# Reading a nanobody's grip on ribosomal protein L29

The target is 50S ribosomal protein L29 from Planctomycetaceae, a small protein of the large ribosomal subunit. The binder is a nanobody, a single antibody domain that makes contact mainly through three loops: CDR1, CDR2 and CDR3. Structures and binding effects alike are computed here, not measured.

Target sequence: MVAETMSETVTVGLTTDQRKLLLSGLRFLRSSISMELIEPSEDSKVARDARMQQVRELEAQLGNSE

Starting binder: QVQLVESGGGSVQAGGSLRLSCAASGKNISILLAGWFRQAPGKEREGVAALIAANGATYYADSVKGRFTVSLDNAKNTVYLQMNSLKPEDTALYYCAADIVDLDDEDYLDQDLYWGQGTQVTVSA

Co-folded model of the target and the binder:
Amino acid sequence: MVAETMSETVTVGLTTDQRKLLLSGLRFLRSSISMELIEPSEDSKVARDARMQQVRELEAQLGNSE
Amino acid sequence: QVQLVESGGGSVQAGGSLRLSCAASGKNISILLAGWFRQAPGKEREGVAALIAANGATYYADSVKGRFTVSLDNAKNTVYLQMNSLKPEDTALYYCAADIVDLDDEDYLDQDLYWGQGTQVTVSA
């Protein structure tokens, strides 16, 4: 048994329809983050931008498979 | 083709009320999320109120809780902001924003939020 000491990853197989569903969900999440009612501050803007970037990166990864 | 048009802004004295409207122009559309933001001169844009269409949940900035009410009329594709007990600090340009799905557009997954042009609210002491 080999112990993993690196970052965790999960591998799943998706049908084309499942990928579309996930992309639809990520689109909704992107909109939700944009609409969040947080008090304006530099820290909150940076945190929101980082989460937005993560969503955009996932959208790109899922959208590259077709 | 989808546009958001705000109306209902104006000037009122402190303690007064205004009702903002934000109509989505388009056929065969569905509003998923809607909200109101505001920006006062020299300040960052801030969220005021938001609504999730699927379950009717509403959220408010602490500064407006109990005074402002956001609502959605699905039949008219119109989002409202009822503003009561207005204060001079509420003076700002108010924008509506919405996540709208155009059911006739095959590329709706690439769409970003729609934003209105803004409507001015001025509250005098």
């Amino acid at each position: 048994m080999v112990a993993e000491t690196m970052s965790e990853t999960v591998t799943v197989g998706l049908t084309t329809d499942q990928r579309k569903l996930l992309l639809s969900g990520l689109r909704f999440l992107r909109s939700s983050i944009s609409m969040e009612l947080i008090e304006p501050s530099e820290d909150s803007k940076v945190a929101r931008d980082a989460r937005m970037q993560q969503v955009r990166e996932l959208e790109a990864q899922l959208g590259n498979s077709e | 083709q989808v546009q958001l048009v705000e109306s209902g802004g104006g000037s009122v004295q402190a303690g007064g009320s205004l009702r903002l409207s934000c109509a989505a122009s388009g056929k065969n559309i569905s509003i998923l999320l809607a909200g109101w933001f505001r920006q006062a001169p020299g300040k960052e844009r801030e969220g005021v109120a938001a609504l999730i269409a699927a379950n009717g949940a509403t959220y408010y900035a602490d500064s407006v809780k109990g005074r402002f009410t956001v609502s959605l009329d699905n039949a008219k594709n119109t989002v409202y902001l009822q503003m009561n007990s207005l204060k001079p600090e509420d003076t700002a340009l108010y924008y509506c924003a919405a996540d709208i799905v155009d059911l006739d557009d095959e590329d709706y997954l690439d769409q970003d939020l729609y934003w209105g042009q803004g409507t001015q609210v001025t509250v005098s002491a």

Numbering runs straight along each chain as shown, without an antibody numbering scheme. The site is mostly helical. Its middle offers the target's F28 and M35, which are hydrophobic, among the small polar residues S24, S31 and S34. Around them sit positive charges: R27, R30, K45 and R56.

In the starting model, the binder's L33 (CDR1) lies against F28, S31 and M35, and its framework F37 also meets M35. Framework E44 pairs with K45. CDR3 does most of the rest: D99 forms a salt bridge with R27, L109 covers L23 and S24, D112 pairs with R30 and R56, and L113 sits on S31, S34 and M35. This design is the first incumbent. Each mutant below is compared with the incumbent of its moment, and replaces it only if it ranks better.

## The CDR3 face: D99, L109 and their neighbours

Q: What do V101->D and L109->W do together in CDR3?

A: The pair is predicted to be harmless, with affinity about level, so the incumbent stays. V101 only grazes the target's R27, and D101 makes no lasting contact. W109 keeps hold of L23 and reaches G63, but loses S24 and the backbone hydrogen bond to R30. The large aromatic ring may recover in hydrophobic contact what it gives up elsewhere.

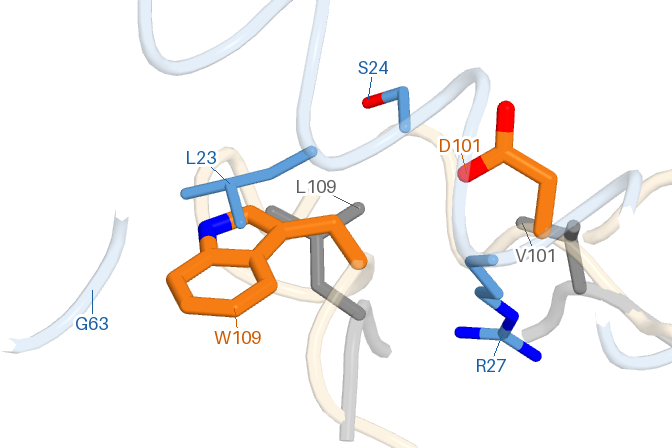
Close-up of V101->D and L109->W near the target's L23, S24, R27 and G63, with old side chains gray, new ones orange and target residues blue. Throughout, dashed lines are the polar contacts of just the one model drawn; only those that persist from model to model count as bonds in the text.

Q: What if four CDR3 positions change at once: D99->T, I100->A, Y108->T and L113->I?

A: The calculation disfavors this mutant, and the incumbent stays. D99 had a salt bridge with R27 and a hydrogen bond to S31; I100 and Y108 each gave R27 a backbone hydrogen bond; L113 covered S31, S34 and M35. The model can't place the new side chains reliably. T99 has no charge to offer R27, a likely cost, but four mutations together hide their separate shares.

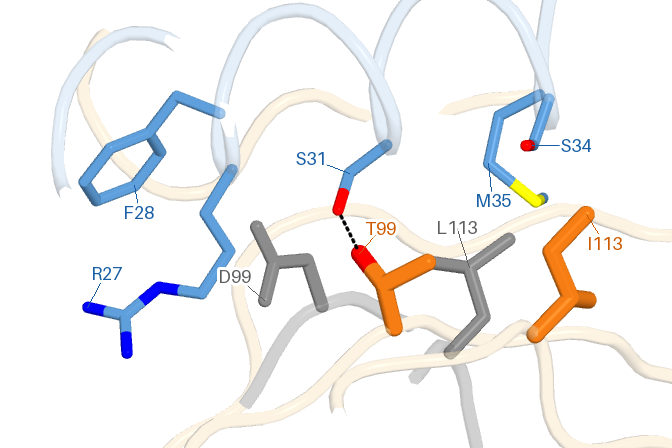
Close-up of D99->T and L113->I near the target's R27, F28, S31, S34 and M35.

Q: And if D99 becomes a base, D99->R, alongside L113->I?

A: Predicted affinity decreases, and the incumbent is unchanged. D99 had paired with R27, while L113 rested on S31, S34 and M35; neither replacement has a dependable modelled position. R99 would bring a positive charge towards the positive R27, so repulsion is a plausible reason. L113->I may contribute too.

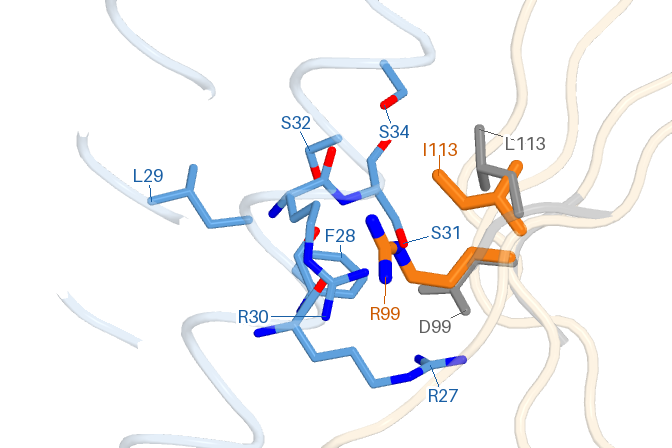
Close-up of D99->R and L113->I, laid onto the earlier design's pose, near the target's R27, F28, L29, R30, S31, S32 and S34.

Q: How does the interface take D99->G with D112->E?

A: This mutant is expected to hurt binding, so the incumbent holds. G99 has no side chain with which to replace D99's salt bridge to R27 or its contact with S31. D112 had paired with R30 and R56, and E112 keeps the charge on a longer side chain. The loss at 99 looks the likelier cause, though the pose is too uncertain to settle it.

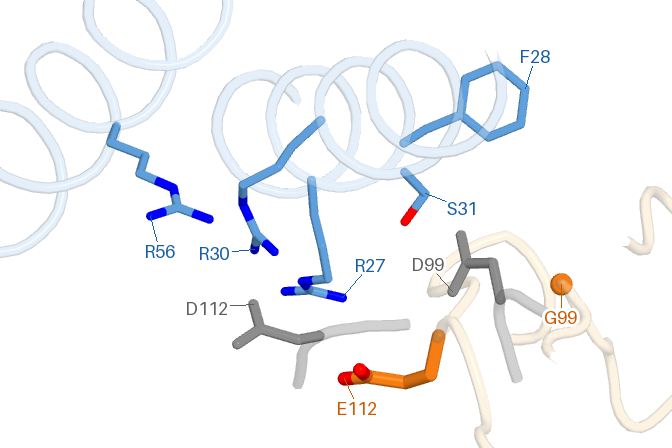
Close-up of D99->G and D112->E near the target's R27, F28, R30, S31 and R56.

Q: Can the two leucines near the end of CDR3 become L109->Y and L113->T?

A: Together they are predicted to diminish binding, and the incumbent stays. L109 had covered L23 and S24, and L113 had covered S31, S34 and M35. No trustworthy placement emerges for Y109 or T113. Both bring a hydroxyl group to places where a purely hydrophobic side chain had been, which may weaken the packing.

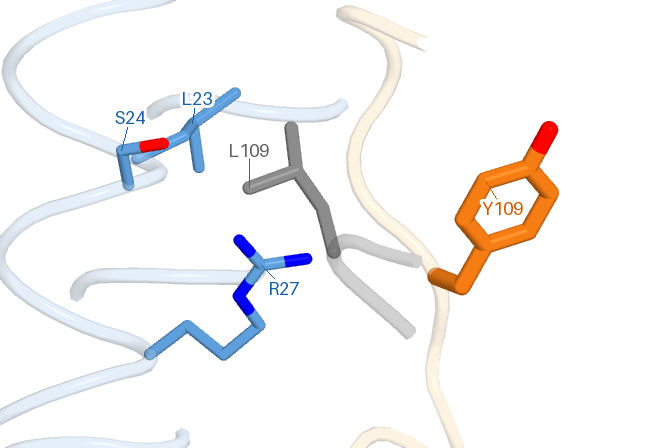
Close-up of L109->Y near the target's L23, S24 and R27.

## CDR1 beside CDR3: positions 32, 33, 109 and 111

Q: What follows from L33->F in CDR1 and L109->F in CDR3?

A: The calculation counts this mutant as harmful, and the incumbent remains. L33 had met F28, S31 and M35, while L109 had met L23 and S24. Both replacements stay hydrophobic, so polarity is not the issue; F is bulkier than L and may not fit. The uncertain pose can't show which position suffers.

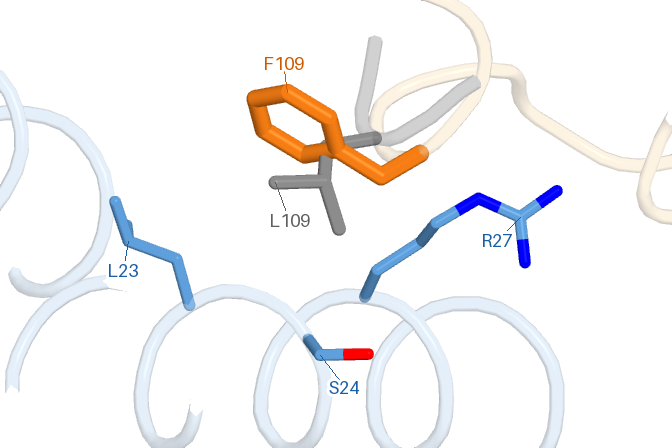
Close-up of L109->F, laid onto the earlier design's pose, near the target's L23, S24 and R27.

Q: What about S30->R and L33->K in CDR1, combined with Y108->P and Q111->H in CDR3?

A: Predicted affinity goes down, leaving the incumbent in place. S30 had no lasting contact, L33 sat on F28, S31 and M35, and Y108 and Q111 gave backbone hydrogen bonds to R27 and R30 respectively. The new contacts can't be read with confidence. K33 puts a positive charge where a hydrophobic side chain had faced F28 and M35, a probable cost, but nothing here isolates it.

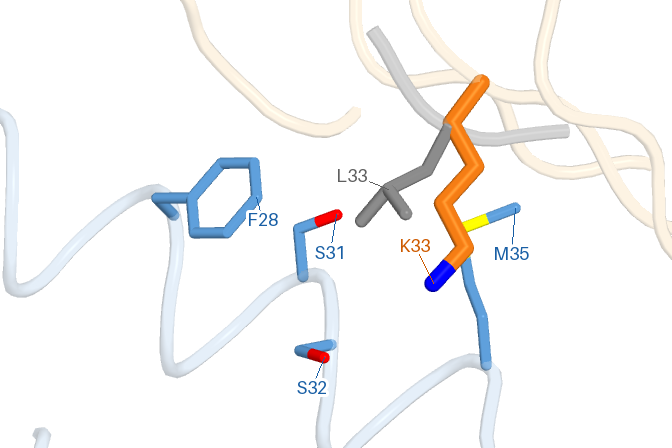
Close-up of L33->K near the target's F28, S31, S32 and M35.

Q: Do two glutamines, I100->Q and L109->Q, suit CDR3?

A: They are disfavored by the calculation, and the incumbent stands. I100 had contributed a backbone hydrogen bond to R27; L109 had covered L23 and S24 and bonded R30 through its backbone. Q109 is polar where L109 was hydrophobic, which probably weakens the contact with L23. Q100's share is unknown.

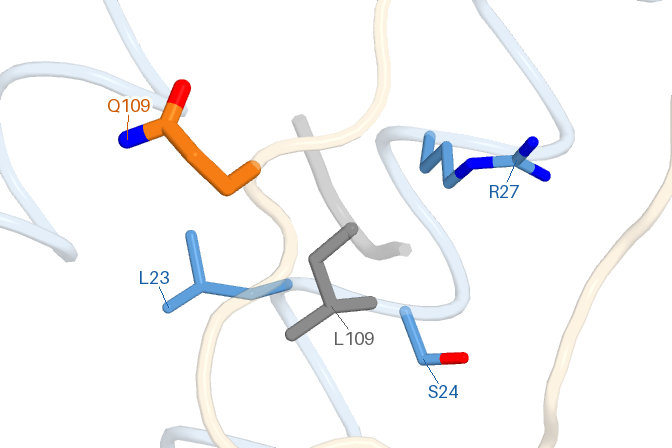
Close-up of L109->Q, laid onto the earlier design's pose, near the target's L23, S24 and R27.

Q: What happens with L32->G in CDR1 and D112->F in CDR3?

A: This mutant is expected to hurt, and the incumbent does not change. L32 had only brushed R27 and F28, whereas D112 had salt bridges with R30 and R56. F112 cannot carry the negative charge those arginines had paired with, which may explain much of the loss, although the modelled pose is unreliable.

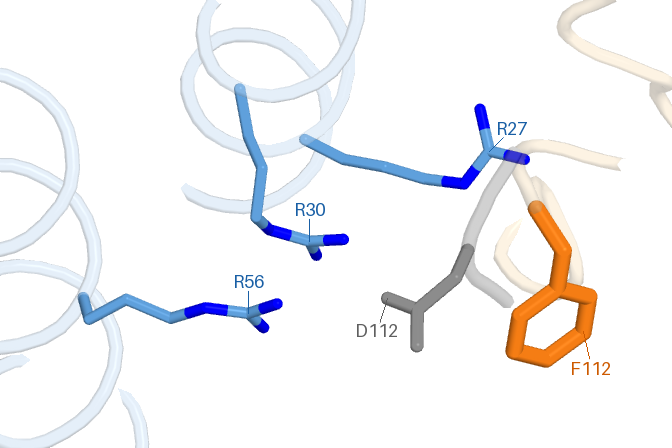
Close-up of D112->F, laid onto the earlier design's pose, near the target's R27, R30 and R56.

Q: And L33->M in CDR1 with Q111->H in CDR3?

A: The calculation favors this mutant, which becomes the incumbent, carrying M33 and H111. M33 keeps L33's contacts with F28, S31 and M35. H111 changes more: its side chain hydrogen-bonds to S24 and lies against S24, R27 and F28, while its backbone bonds R27 instead of R30. L109 also reaches K20 and L21. The cost is D99's salt bridge with R27, along with the backbone bonds from I100 and Y108. H111's added polar and aromatic contacts are a likely source of the gain, but M33 arrives with it.

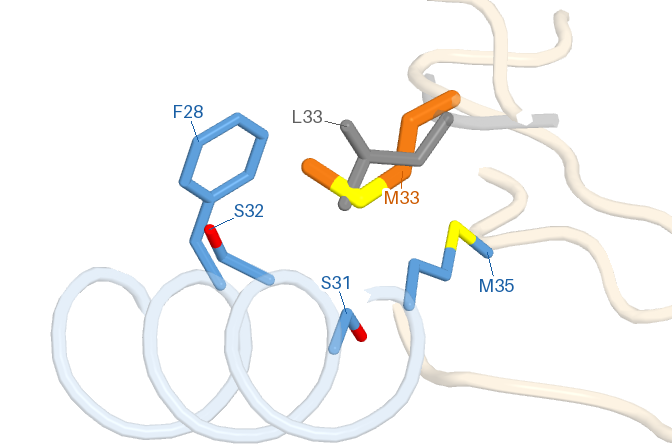
Close-up of L33->M near the target's F28, S31, S32 and M35.

Q: What do L32->D in CDR1 and D105->N in CDR3 do to this incumbent?

A: They are predicted to be harmful, so the incumbent is kept. L32 now lies on F28, and D32 loses that contact. Position 105 has no lasting contact before or after. Elsewhere, D112 gains a salt bridge with R56 and L113 regains S34 and M35, but L109 lets go of K20 and L21, and F37 of S34. A charged D is a poor substitute for L beside the hydrophobic F28, which is the likeliest reason.

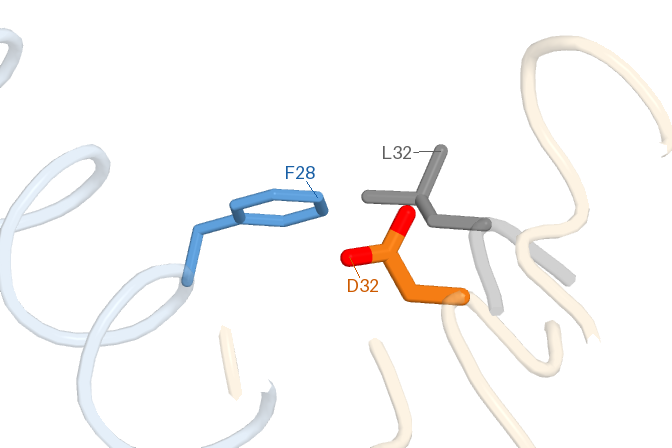
Close-up of L32->D near the target's F28.

## Where the three loops meet

Q: What if CDR2 takes Y59->N while CDR3 takes L109->D, D112->T and L113->I?

A: Predicted affinity decreases, and the incumbent stays. Y59 had barely reached the target's L37. L109 had covered K20, L21 and S24, D112 had paired with R30, and L113 had rested on S31. The new pose is too uncertain to interpret. D109 gives up the hydrophobic surface that faced L21, one probable cost among four mutations.

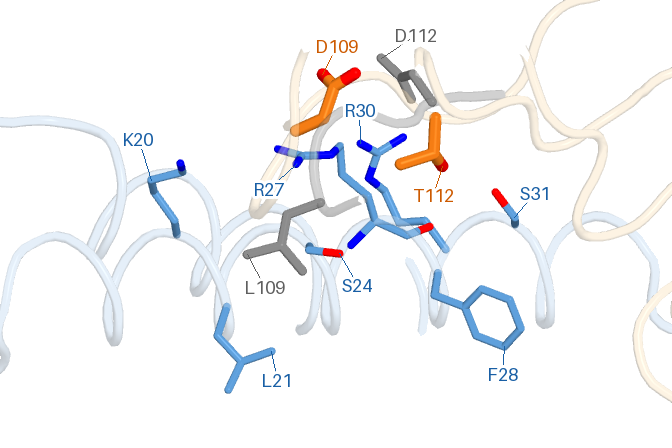
Close-up of L109->D and D112->T, laid onto the earlier design's pose, near the target's K20, L21, S24, R27, F28, R30 and S31.

Q: How do L32->V in CDR1 and A97->D, L109->F and D110->N in CDR3 fare together?

A: The calculation disfavors them, and the incumbent remains. The contacts only partly explain why. V32 still lies on F28, F109 still covers K20, L21 and S24, and D97 even gains a hydrogen bond to S34. Against that, position 109 loses its backbone bond to R27, and N110 loses a faint touch on R27. D97 also puts a charge against the hydrophobic M35, which may be unfavorable.

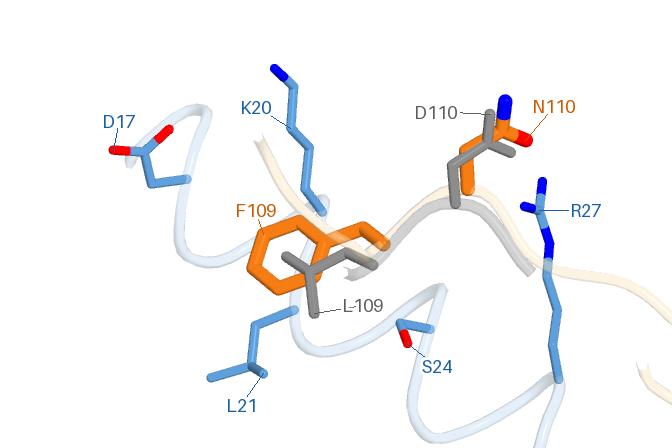
Close-up of L109->F and D110->N near the target's D17, K20, L21, S24 and R27.

Q: What comes of G35->L in CDR1 with D112->H in CDR3?

A: This mutant is expected to hurt binding severely, and the incumbent is untouched. G35 had only a slight touch on the target's M35, while D112 had a salt bridge with R30 and contact with R27. The new arrangement can't be modelled dependably. G has no side chain, so the bulk of L35 may not fit, but losing the acid at 112 could also matter.

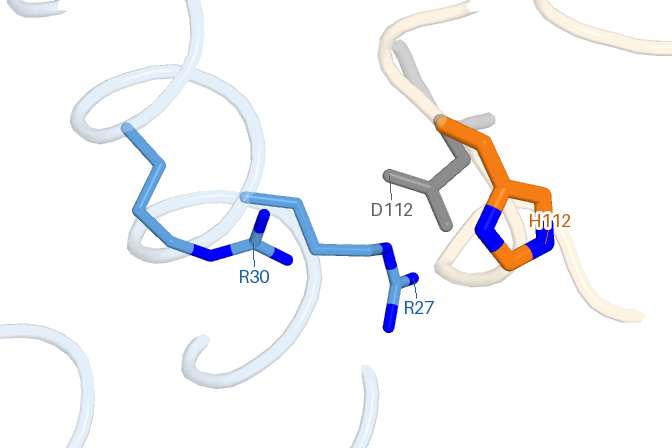
Close-up of D112->H, laid onto the earlier design's pose, near the target's R27 and R30.

Q: And G35->V in CDR1 with Y59->W in CDR2?

A: The calculation strongly disfavors the pair, leaving the incumbent as it was. Both old residues had only light contacts, G35 with M35 and Y59 with L37, so lost contacts do not account for so large a drop. Added bulk at G35 is a reasonable suspect, though W59 is not cleared.

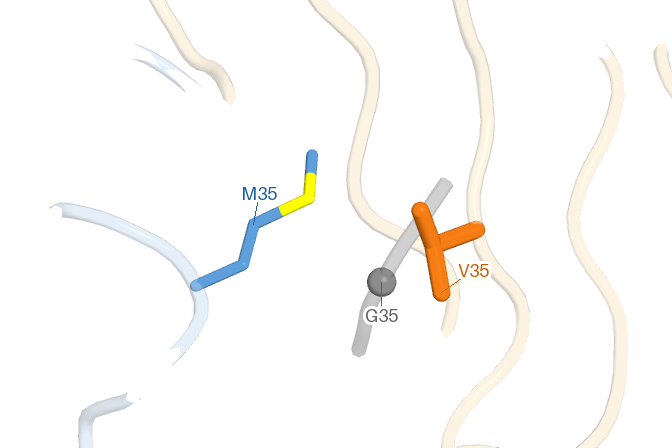
Close-up of G35->V near the target's M35.

Q: What do Y59->R in CDR2 and D99->I, E106->D and D110->N in CDR3 achieve?

A: They are predicted to boost binding, and this mutant becomes the incumbent with all four mutations. D99 had already lost its salt bridge and kept only its contacts with S31; I99 lies on F28, S31 and M35. R59 touches L37 as lightly as Y59 did, D106 makes no lasting contact, and N110 drops a faint one. A50 gains L37 and L113 regains M35, while M33 loses S31 and F37 loses S34. A hydrophobic I suits F28 and M35, so I99 is the likeliest contributor, though not an isolated one.

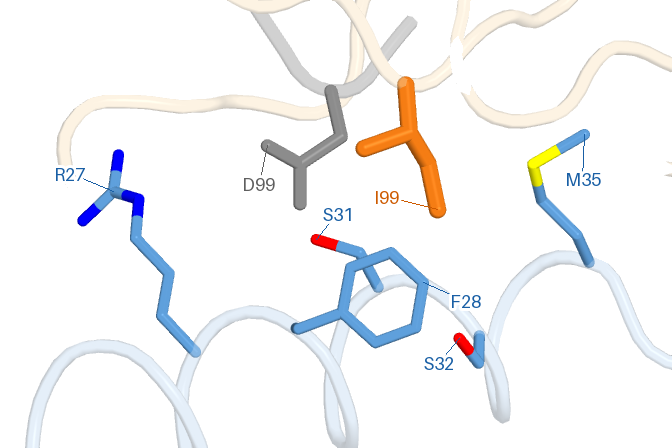
Close-up of D99->I near the target's R27, F28, S31, S32 and M35.

## CDR3 from 99 to 112, with CDR1 alongside

Q: What do S30->R in CDR1 and Y108->P in CDR3 do here?

A: Predicted affinity increases, and the mutant becomes the incumbent, carrying R30 and P108. The binder's R30, like S30, has no lasting contact. Y108 had none either, but P108 covers K20 and gives S24 a backbone hydrogen bond. Nearby, D107 gains a salt bridge with K20, and L109 adds L23 and exchanges its backbone bond to S24 for one to R27. The new pairing of opposite charges probably helps.

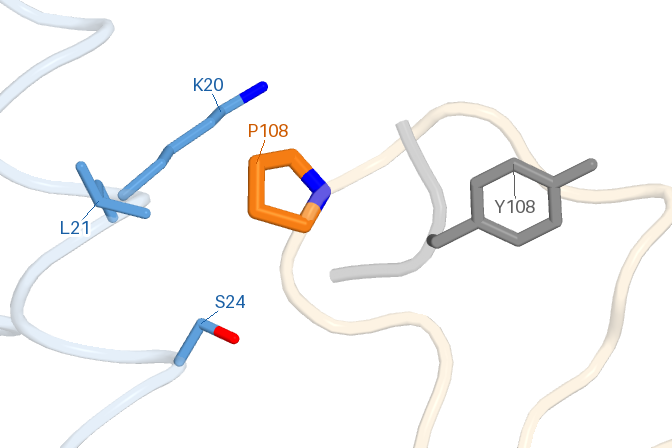
Close-up of Y108->P, with the old binder laid onto the new pose, near the target's K20, L21 and S24.

Q: What if R30->S in CDR1 joins I99->D, H111->N and D112->E in CDR3?

A: This mutant is predicted to be very harmful, and the incumbent stays. The pose shifts. D99 regains its salt bridge with R27 and its hydrogen bond to S31, but I99's contact with F28 and M35 is gone. N111 loses the bonds to S24, and D107 loses its salt bridge with K20. M33 gains F28, S31 and S32, evidently not enough. Replacing hydrophobic I99 with a charge may be one cause; four mutations and a moved pose prevent a firmer answer.

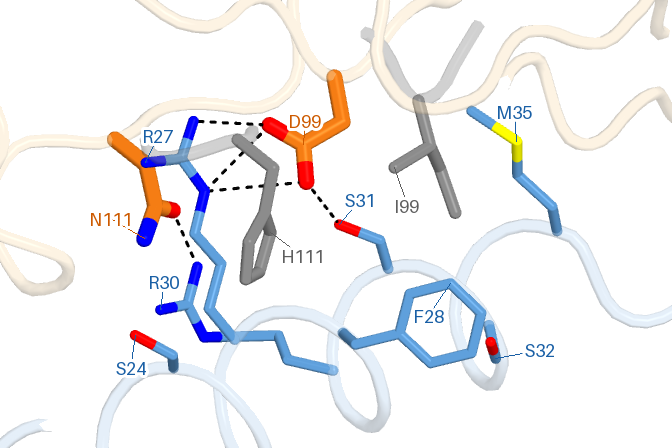
Close-up of I99->D and H111->N near the target's S24, R27, F28, R30, S31, S32 and M35.

Q: And two prolines, G35->P in CDR1 and D107->P in CDR3?

A: They are strongly disfavored by the calculation, so the incumbent remains. G35 had only brushed M35, while D107 had a salt bridge with K20. P107 has no charge to keep that pairing, a likely part of the loss. P35 may add to it, and the model gives no dependable pose to separate them.

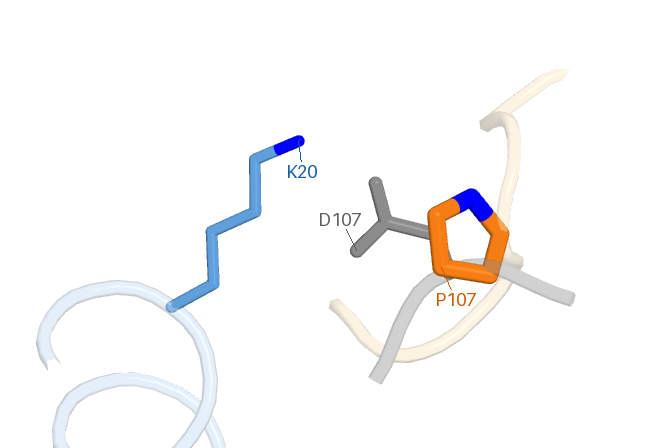
Close-up of D107->P near the target's K20.

## The whole interface

The last incumbent is the overall best, and its predicted affinity is far above the start's. It carries S30->R, L33->M, Y59->R, D99->I, E106->D, Y108->P, D110->N and Q111->H. Confidence in its modelled interface is moderate.

Final binder: QVQLVESGGGSVQAGGSLRLSCAASGKNIRILMAGWFRQAPGKEREGVAALIAANGATRYADSVKGRFTVSLDNAKNTVYLQMNSLKPEDTALYYCAAIIVDLDDDDPLNHDLYWGQGTQVTVSA

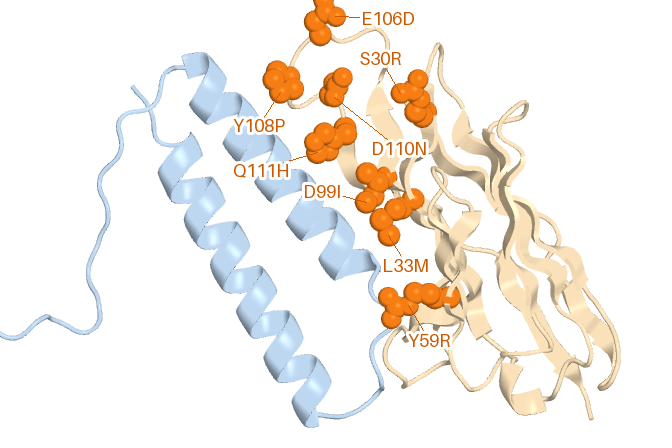
The whole final complex, with the target pale blue, the binder pale orange, and the side chains that differ from the start shown as orange spheres.

## What this target wants from a binder

The predictions favor a hydrophobic centre over F28 and M35. In the final model, L32, M33, F37, I99 and L113 supply it. At 33, M appears in a favored mutant, while F and K appear only in disfavored ones. At 32, mutants with G, D or V all lose, though V keeps the contact. At 113, neither I nor T appears in a favored mutant. None of these was tried alone.

Position 109 favors L, which covers L23, S24 and R27. Mutants with F, Y, Q or D there rank worse, and W is at best neutral, always with other mutations present.

Position 99 depends on its surroundings. D pairs with R27 at the start, and T, R and G fare poorly there; once that pairing is gone, I is favored. Position 111 favors H, which reaches S24, R27 and F28, though H also appears in one losing mutant, alongside K33. An acid at 107 suits K20, with P108 beside it, and E44 pairs with K45.

The predictions advise against filling G35: L, V and P each coincide with a large loss, always with a partner mutation. Changes at D112 also occur only in losing mutants, yet its final contacts are faint, so its importance remains open.